# Shaping a minibinder for a CENP-V/GFA domain

An arginine stands out on one strand of this site, a positive charge in a surface otherwise rich in nonpolar side chains. It belongs to a bacterial CENP-V/GFA domain-containing protein, the target of a 65-residue minibinder with four helices. The structures and outcomes described here are all computational predictions, and none has been tested experimentally.

Target: MADDRAVQEGGCRCGQVRFRVRGAPIITMACHCTGCQRMTASAFSLSALYPSERFEVVQGAPVIGGLHGPTRHFFCPHCMSWLFTRPEGLDGFVNVRATMFDDARGFTPFIETYTSEALPWAKTPAVHSFEKFPPMERYAQLVDDFARGLT

Starting binder: QNEAEEFFERLIKKDPKLAAIALAVILVMLAESGDDEEEYREMMKMFRKMFKGDSYKELMKELNQ

Here is the predicted structure of the unmutated complex.
Amino acid sequence: MADDRAVQEGGCRCGQVRFRVRGAPIITMACHCTGCQRMTASAFSLSALYPSERFEVVQGAPVIGGLHGPTRHFFCPHCMSWLFTRPEGLDGFVNVRATMFDDARGFTPFIETYTSEALPWAKTPAVHSFEKFPPMERYAQLVDDFARGLT
Amino acid sequence: QNEAEEFFERLIKKDPKLAAIALAVILVMLAESGDDEEEYREMMKMFRKMFKGDSYKELMKELNQ
């Protein structure tokens, strides 16, 4: 678990866009849906959710792309690295693509979703796996368990 | 629908910070999957109803402490 005062930095592949976050994420997630496979050109998207006030773009100016529904996905305009997502209307939170951190080794997915669409070889060590989404009543406990259970 | 709203109404009374965070996680998942736009909008209406103006600002202050 990262220290609340710890600062972690990241950025796009080409280095033009840089960001920083303070403290631990709210939760870490892997999404196996085919949309995320297409967005990443990989088996799943790995992300870490943060309060917006703990997140800052410190260099460059990302652009919105990858539009589908209510999403605002942010990319480097030069290398097209997918950096983070801010859904419409949910300005207090930012979902950071975990592999864009300079040191991504500590971002183990706690939950994984849409395993019904997963590539069959793409196993993760996620503590909780769901064929689509967790049942509605599970989210509060999942968030609480993540916050308390990782040391 | 009604069951989800009733659940979160009870959770908000018990732990409003946790309720807001849980709803935010749901909203992020719905937005990023891309094929549940109607469900996103319904959940967003519930979020806005439950965390009007000042309640939302108070919550965000606590998350940043």
């Amino acid at each position: 678990m990262a220290d609340d005062r710890a600062v972690q930095e990241g950025g796009c592949r080409c280095g033009q866009v840089r960001f920083r976050v303070r403290g631990a994420p709210i939760i870490t997630m892997a999404c196996h849906c085919t949309g995320c496979q297409r967005m990443t050109a990989s088996a799943f998207s790995l992300s870490a959710l943060y309060p917006s006030e703990r997140f800052e773009v410190v260099q460059g100016a990302p652009v919105i792309g990858g539009l589908h529904g209510p999403t605002r996905h942010f990319f480097c305009p030069h290398c097209m690295s997918w950096l983070f997502t801010r859904p419409e209307g949910l300005d207090g939170f930012v979902n950071v693509r975990a592999t864009m951190f300079d040191d991504a080794r500590g971002f183990t997915p706690f939950i994984e979703t849409y395993t019904s669409e997963a590539l069959p070889w793409a196993k993760t060590p996620a503590v909780h796996s769901f064929e689509k989404f967790p049942p509605m009543e599970r989210y509060a406990q999942l968030v609480d368990d993540f916050a308390r259970g990782l040391t | 629908q009604n069951e989800a709203e009733e659940f979160f109404e009870r959770l908000i009374k018990k732990d409003p910070k946790l309720a807001a965070i849980a709803l935010a996680v749901i909203l992020v998942m719905l937005a990023e999957s891309g094929d549940d736009e109607e469900e996103y909008r319904e959940m967003m209406k519930m979020f806005r109803k439950m965390f009007k103006g000042d309640s939302y600002k108070e919550l965000m202050k606590e998350l940043n402490q």

The arginine is target R97, and the binder's second helix runs past it, supplying much of the interface. Each variant is compared with the parent sequence, the best design so far, and its mutations are carried forward only if it ranks higher. Mutations always belong to the binder.

## The central helix and the target's strands

Problem: Binder M29 lies against target M29, I111, T113, F133 and Y139. Binder E32 touches target T85, hydrogen-bonds to N95 and forms a salt bridge with R97, while binder D35, in a loop, grazes target Y114. What do M29N, E32D and D35K do?

Solution: The variant ranks about level, so the parent sequence stays. N29 trades some packing for a hydrogen bond to target Y139, D32 keeps both polar links, and K35 reaches target T34 and E117. The new polar contacts may offset the lost packing.

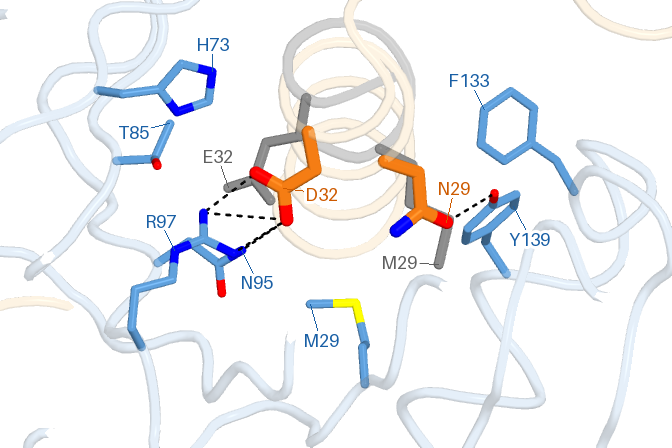
M29N and E32D near target N95, R97, F133 and Y139, with old side chains gray, new ones orange and target residues blue. In every panel, a dashed line is a polar contact in that particular model; the text goes by what most predictions agree on, which may be fewer bonds.

Problem: Binder E37 touches target G69, binder N64 hydrogen-bonds to target E53, and binder E32 holds target N95 and R97. How does a variant with E32T, E37Q and N64E fare?

Solution: It ranks lower. T32 meets only target W82, Q37 shifts to target P70, and E64 finds no lasting partner. Threonine is short and uncharged, making the lost salt bridge a likely cost.

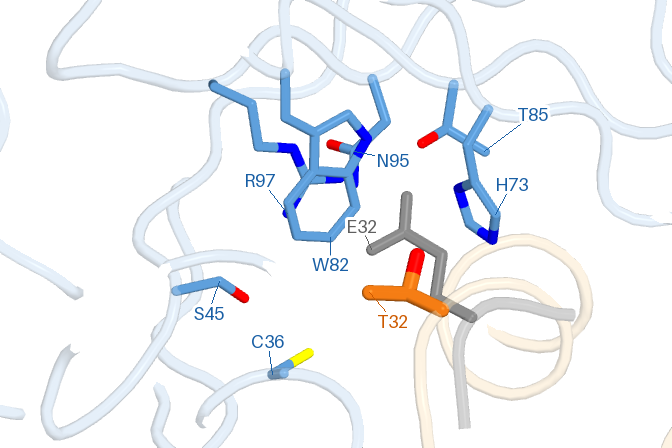
E32T with target W82, T85, N95 and R97.

Problem: In the binder's fourth helix, Y56 hydrogen-bonds to the backbone of target G92, M60 covers target G92 and F93, and N64 bonds to target E53. What follows from Y56R, M60T and N64D?

Solution: The ranking hardly moves. R56 leaves the target, T60 keeps only target G92, and D64 pairs with target R22 while sitting near the like charge of E53. These contacts may matter little, or the gains and losses may cancel.

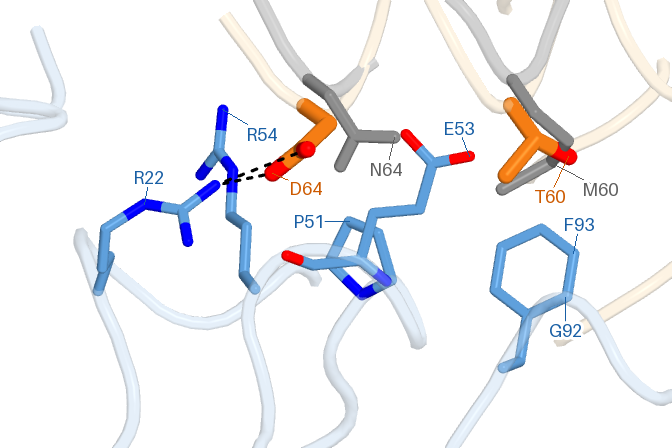
N64D and M60T with target R22, E53, G92 and F93.

Problem: Binder V28 meets target P87 and N95, and binder M44 meets target G89 and L90. Binder Y40 rests on target P70 and P87 and bonds to the E88 backbone. Where do V28I, Y40F and M44L lead?

Solution: The calculation has no clear preference. I28 adds target L49 and L90, F40 loses the hydrogen bond, and L44 keeps only target G89. Similar shapes probably preserve the overall fit.

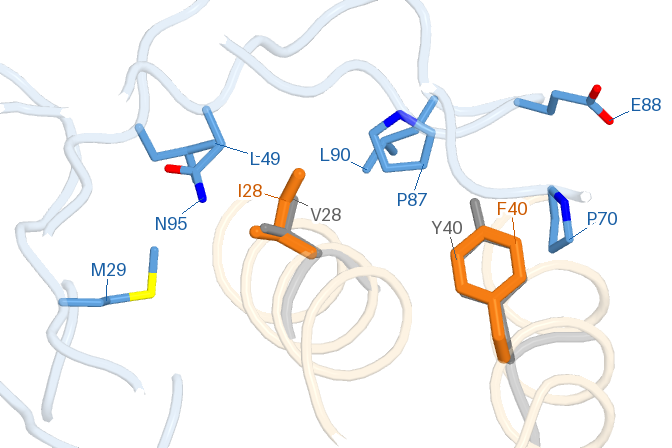
V28I and Y40F with target L49, P70, P87, E88 and L90.

## Around the target's aromatic side chains

Problem: Binder V25 nestles against target I27 and Y139, binder A4 touches target M136, and binder D35 skims target Y114. What happens with A4S, V25D and D35Q?

Solution: This is a poorer predicted binder. S4 keeps its contact and Q35 bonds to target E117, while D25 lies against target L49 and Y139. Stripping water from a carboxylate in such nonpolar surroundings plausibly outweighs the added bonding.

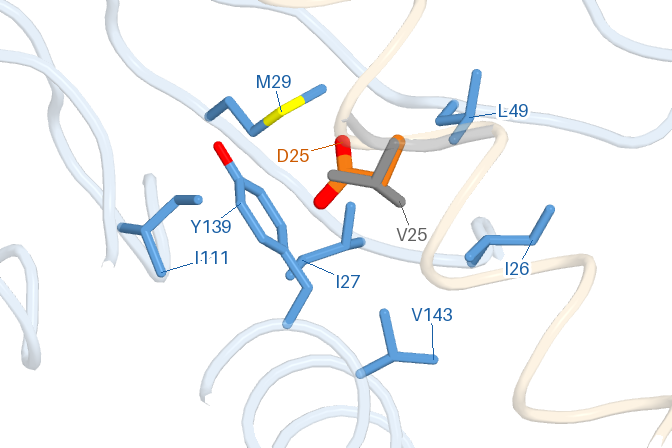
V25D with target I27, L49 and Y139.

Problem: Binder A22 fits against target Y139 and A140, binder A31 against target P87, and binder M29 into the patch around target F133. How do A22Q, M29L and A31V rank?

Solution: Together they are strongly disfavored by the calculation. Q22 bonds to the backbone of target M136, L29 loses target I111, and V31 adds target T71. Outlying contacts slip elsewhere, so enlarging the alanines may displace the helix, though the contacts do not explain so large a drop.

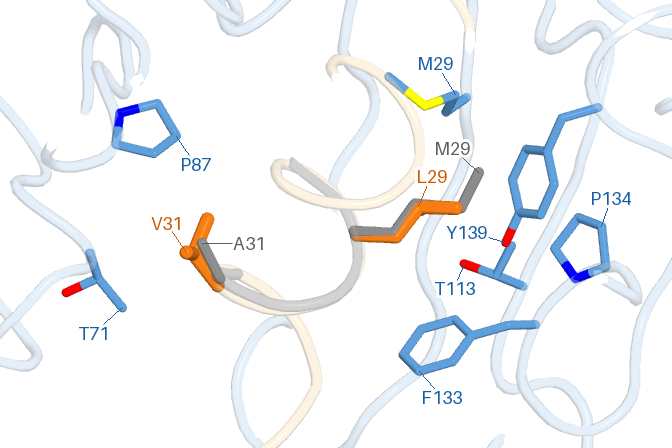
M29L and A31V with target T71, P87, F133 and Y139.

Problem: Binder I26 and M43 both touch target M136, while binder I26 and M29 share target Y139. What comes of I26F, M29Q and M43K?

Solution: Variant and parent sequence rank about equally. F26 keeps the same partners, Q29 hydrogen-bonds to target Y139, and K43 has no stable contact. As with asparagine, an amide's hydrogen bond at position 29 may make up for reduced packing.

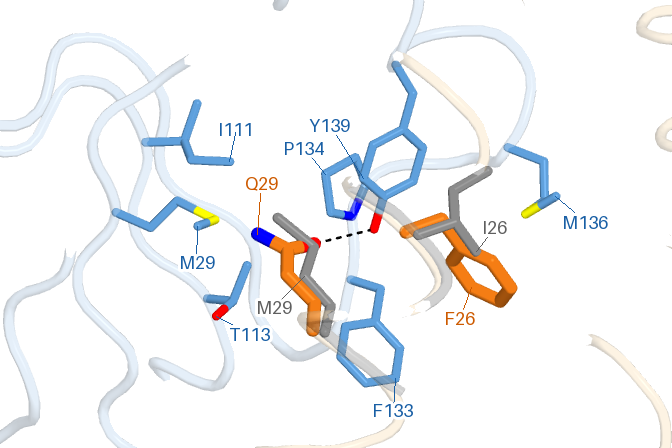
M29Q and I26F with target F133, M136 and Y139.

Problem: Binder F7, L27 and S33 contact target E137, L90 and Y114, respectively. What is the effect of F7W, L27T and S33M?

Solution: The variant ranks far lower. W7 and T27 retain their partners, and M33 adds target C33 and F133. Methionine may crowd this corner, or threonine may cover target L90 poorly, but the contacts give no clear cause.

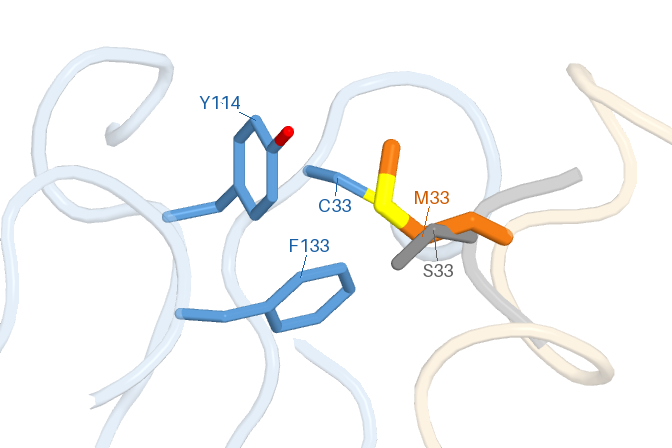
S33M with target C33, Y114 and F133.

## The flanks of the site

Problem: Binder L18 rests on target A140 and V143, binder A24 on target L90 and F93, and binder L63 on target P51 and F93, with a backbone bond to R54. What do L18F, A24S and L63F bring?

Solution: The calculation disfavors them. F18 adds target D144 and S24 keeps its neighbors, but F63 disengages, and binder F47 and M60 each shed some packing. A loosened flank around target L90 and F93 is a reasonable explanation.

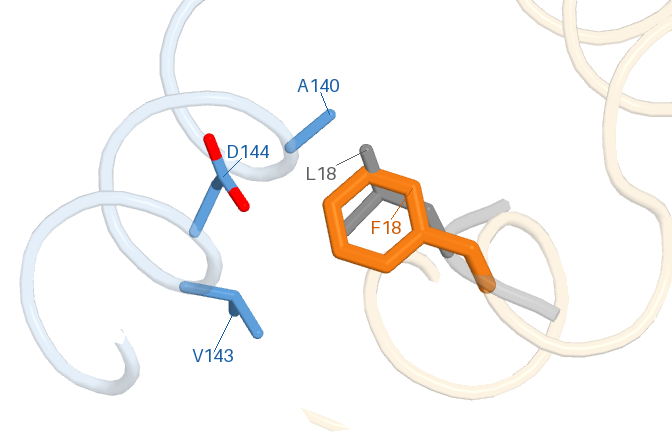
L18F with target A140, V143 and D144.

Problem: Binder I21 touches target V143, while binder L27 and M44 cover target L90. How does the design respond to I21T, L27N and M44K?

Solution: Predicted binding is poorer. T21 adds target I26, N27 stays beside target L90, and K44 bonds to the backbone of target E88 as binder Y40 loses that bond. Polar side chains probably make a less suitable cover for these nonpolar surfaces.

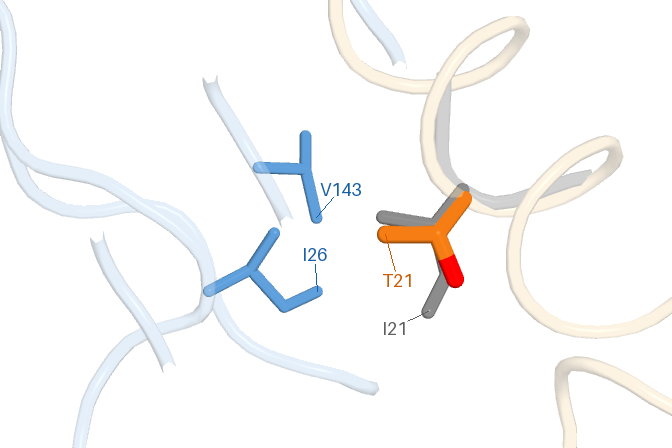
I21T with target I26 and V143.

## Along the central helix to the adjoining loop

Problem: Binder A22 and V25 both lie against target Y139, and binder E32 pairs with target R97. What results from A22R, V25F and E32W?

Solution: This variant is a far poorer predicted binder. It cannot be placed reliably on the target, so its contacts are unknown. Added bulk on a closely fitted face and removal of the acid could both contribute.

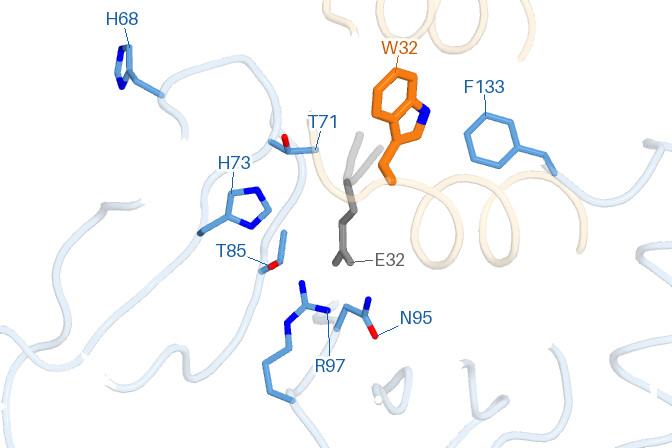
E32W with target H73, T85, N95 and R97.

Problem: Binder V25 contacts target I27 and Y139, binder V28 contacts target P87 and N95, and binder S33 contacts target Y114. Where do V25A, V28L and S33N land?

Solution: They rank much lower than the parent sequence. A25 loses target I27, although L28 adds target L49 and N33 adds target F133. A gap at position 25 with crowding farther along might be responsible, but no single mutation can be blamed.

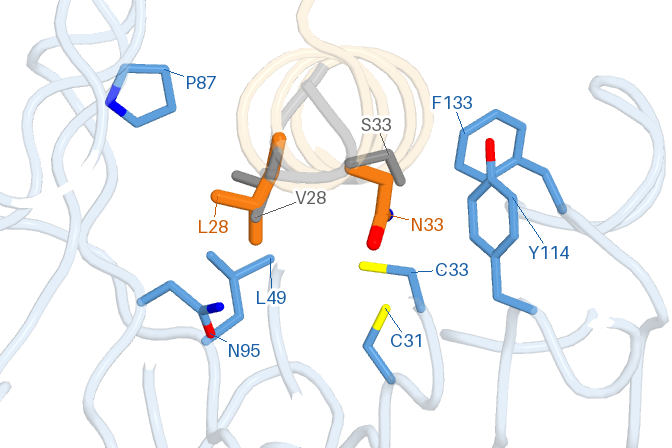
V28L and S33N with target L49, P87, Y114 and F133.

Problem: Binder F8 touches target M136, binder E32 engages target N95 and R97, and binder L63 meets target P51, R54 and F93. What about F8L, E32R and L63Y?

Solution: The combination is heavily disfavored. L8 loses contact, Y63 keeps only target P51, and R32 lies against target C31, close to R97. Turning attraction into repulsion is probably a major cost, consistent with the other variants that lack an acid here.

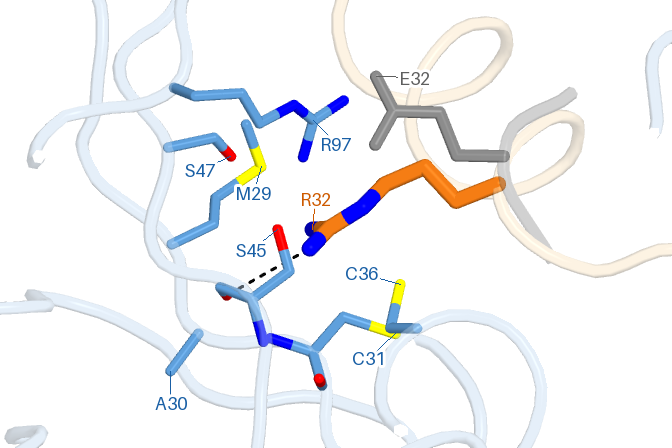
E32R with target C31 and R97.

Problem: Binder M29 lies against target F133 and Y139, binder S33 touches target Y114, and binder Y40 bonds to target E88. How do M29N, S33T and Y40F compare?

Solution: The rank is essentially unchanged. N29 bonds to target Y139, T33 adds target C33 and F133, and F40 keeps its packing without the hydrogen bond. T33 touches the same residues as methionine does in this position, so any trouble there may be a matter of size.

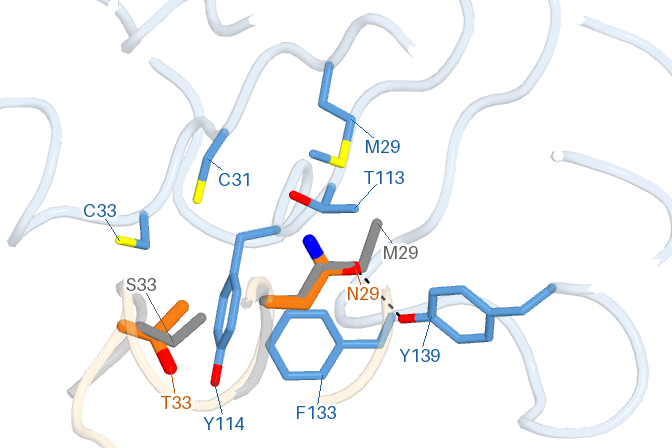
M29N and S33T with target C33, Y114, F133 and Y139.

Problem: The parent sequence is still the starting binder. Its M29 sits by target F133 and Y139, its D35 brushes target Y114, and its F47 covers target L90. What do M29N, D35K and F47Y yield?

Solution: The variant ranks higher and becomes the parent sequence. N29 bonds to target Y139, K35 lies along target Y114 and forms a salt bridge with E117, and Y47 stays on target L90. The polar links may help, yet M29N and D35K only draw level when combined with E32D instead of F47Y. The gain therefore belongs to the set, and the contacts reveal no special role for Y47.

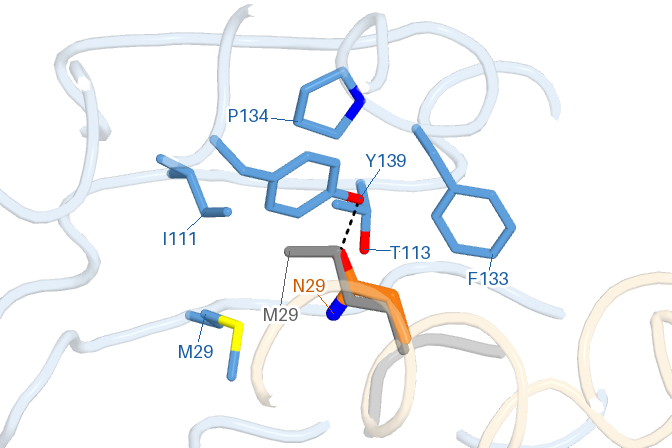
M29N with target M29, T113, F133 and Y139.

Problem: In this parent sequence, A20 grazes target F93, E32 contacts target T85, N95 and R97, and M44 touches target G89. What changes with A20M, E32D and M44L?

Solution: The calculation favors this variant, and all three mutations are kept. M20 still only grazes target F93, D32 gives up target T85 but holds N95 and R97, and L44 stays on target G89. Elsewhere, binder F8, L11 and V28 gain packing while binder D36 and M43 lose contacts. The binder may settle slightly differently, since the mutated residues' own contacts do not explain the gain.

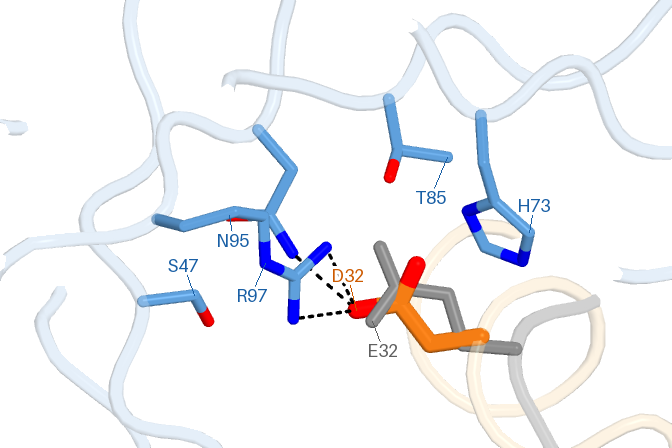
E32D with target T85, N95 and R97.

## The interface as a whole

The best design carries A20M, M29N, E32D, D35K, M44L and F47Y. It is a better predicted binder than the starting design, and its interface is modelled with confidence.

Final binder: QNEAEEFFERLIKKDPKLAMIALAVILVNLADSGKDEEEYREMLKMYRKMFKGDSYKELMKELNQ

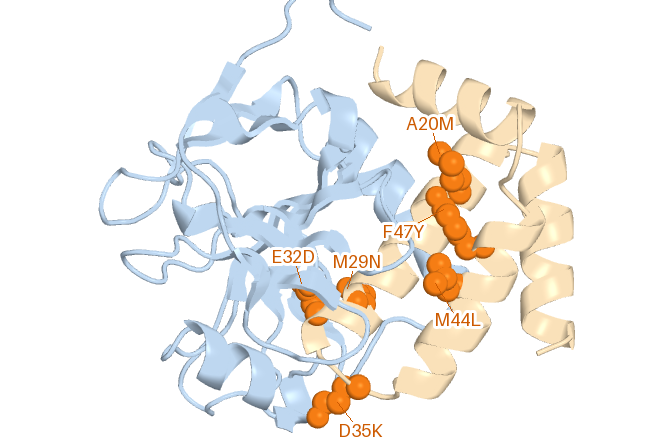
The final complex, with the target pale blue, the binder pale orange and the side chains that differ from the start as orange spheres.

What does this target want? Every variant combines mutations, so the lessons are inferences. The predictions favor an acid at binder position 32, either aspartate or glutamate, facing target N95 and R97. They accept methionine or an amide at position 29 beside target Y139, and the favored combination joins N29 with Y47 and with K35, which pairs with target E117.

Around these polar links, the predictions favor a closely fitted, mostly nonpolar binder face: valine at 25, valine or isoleucine at 28, alanine at 22 and 31, and a small serine or threonine at 33. On the flanks they favor an aromatic ring at 40, leucine at 63, and nonpolar side chains at 21, 24, 27 and 44. The disfavored variants suggest what to avoid: removing or reversing the charge at 32, burying a charge at 25, covering target L90 with polar groups, and adding bulk where the central helix lies closest to the target.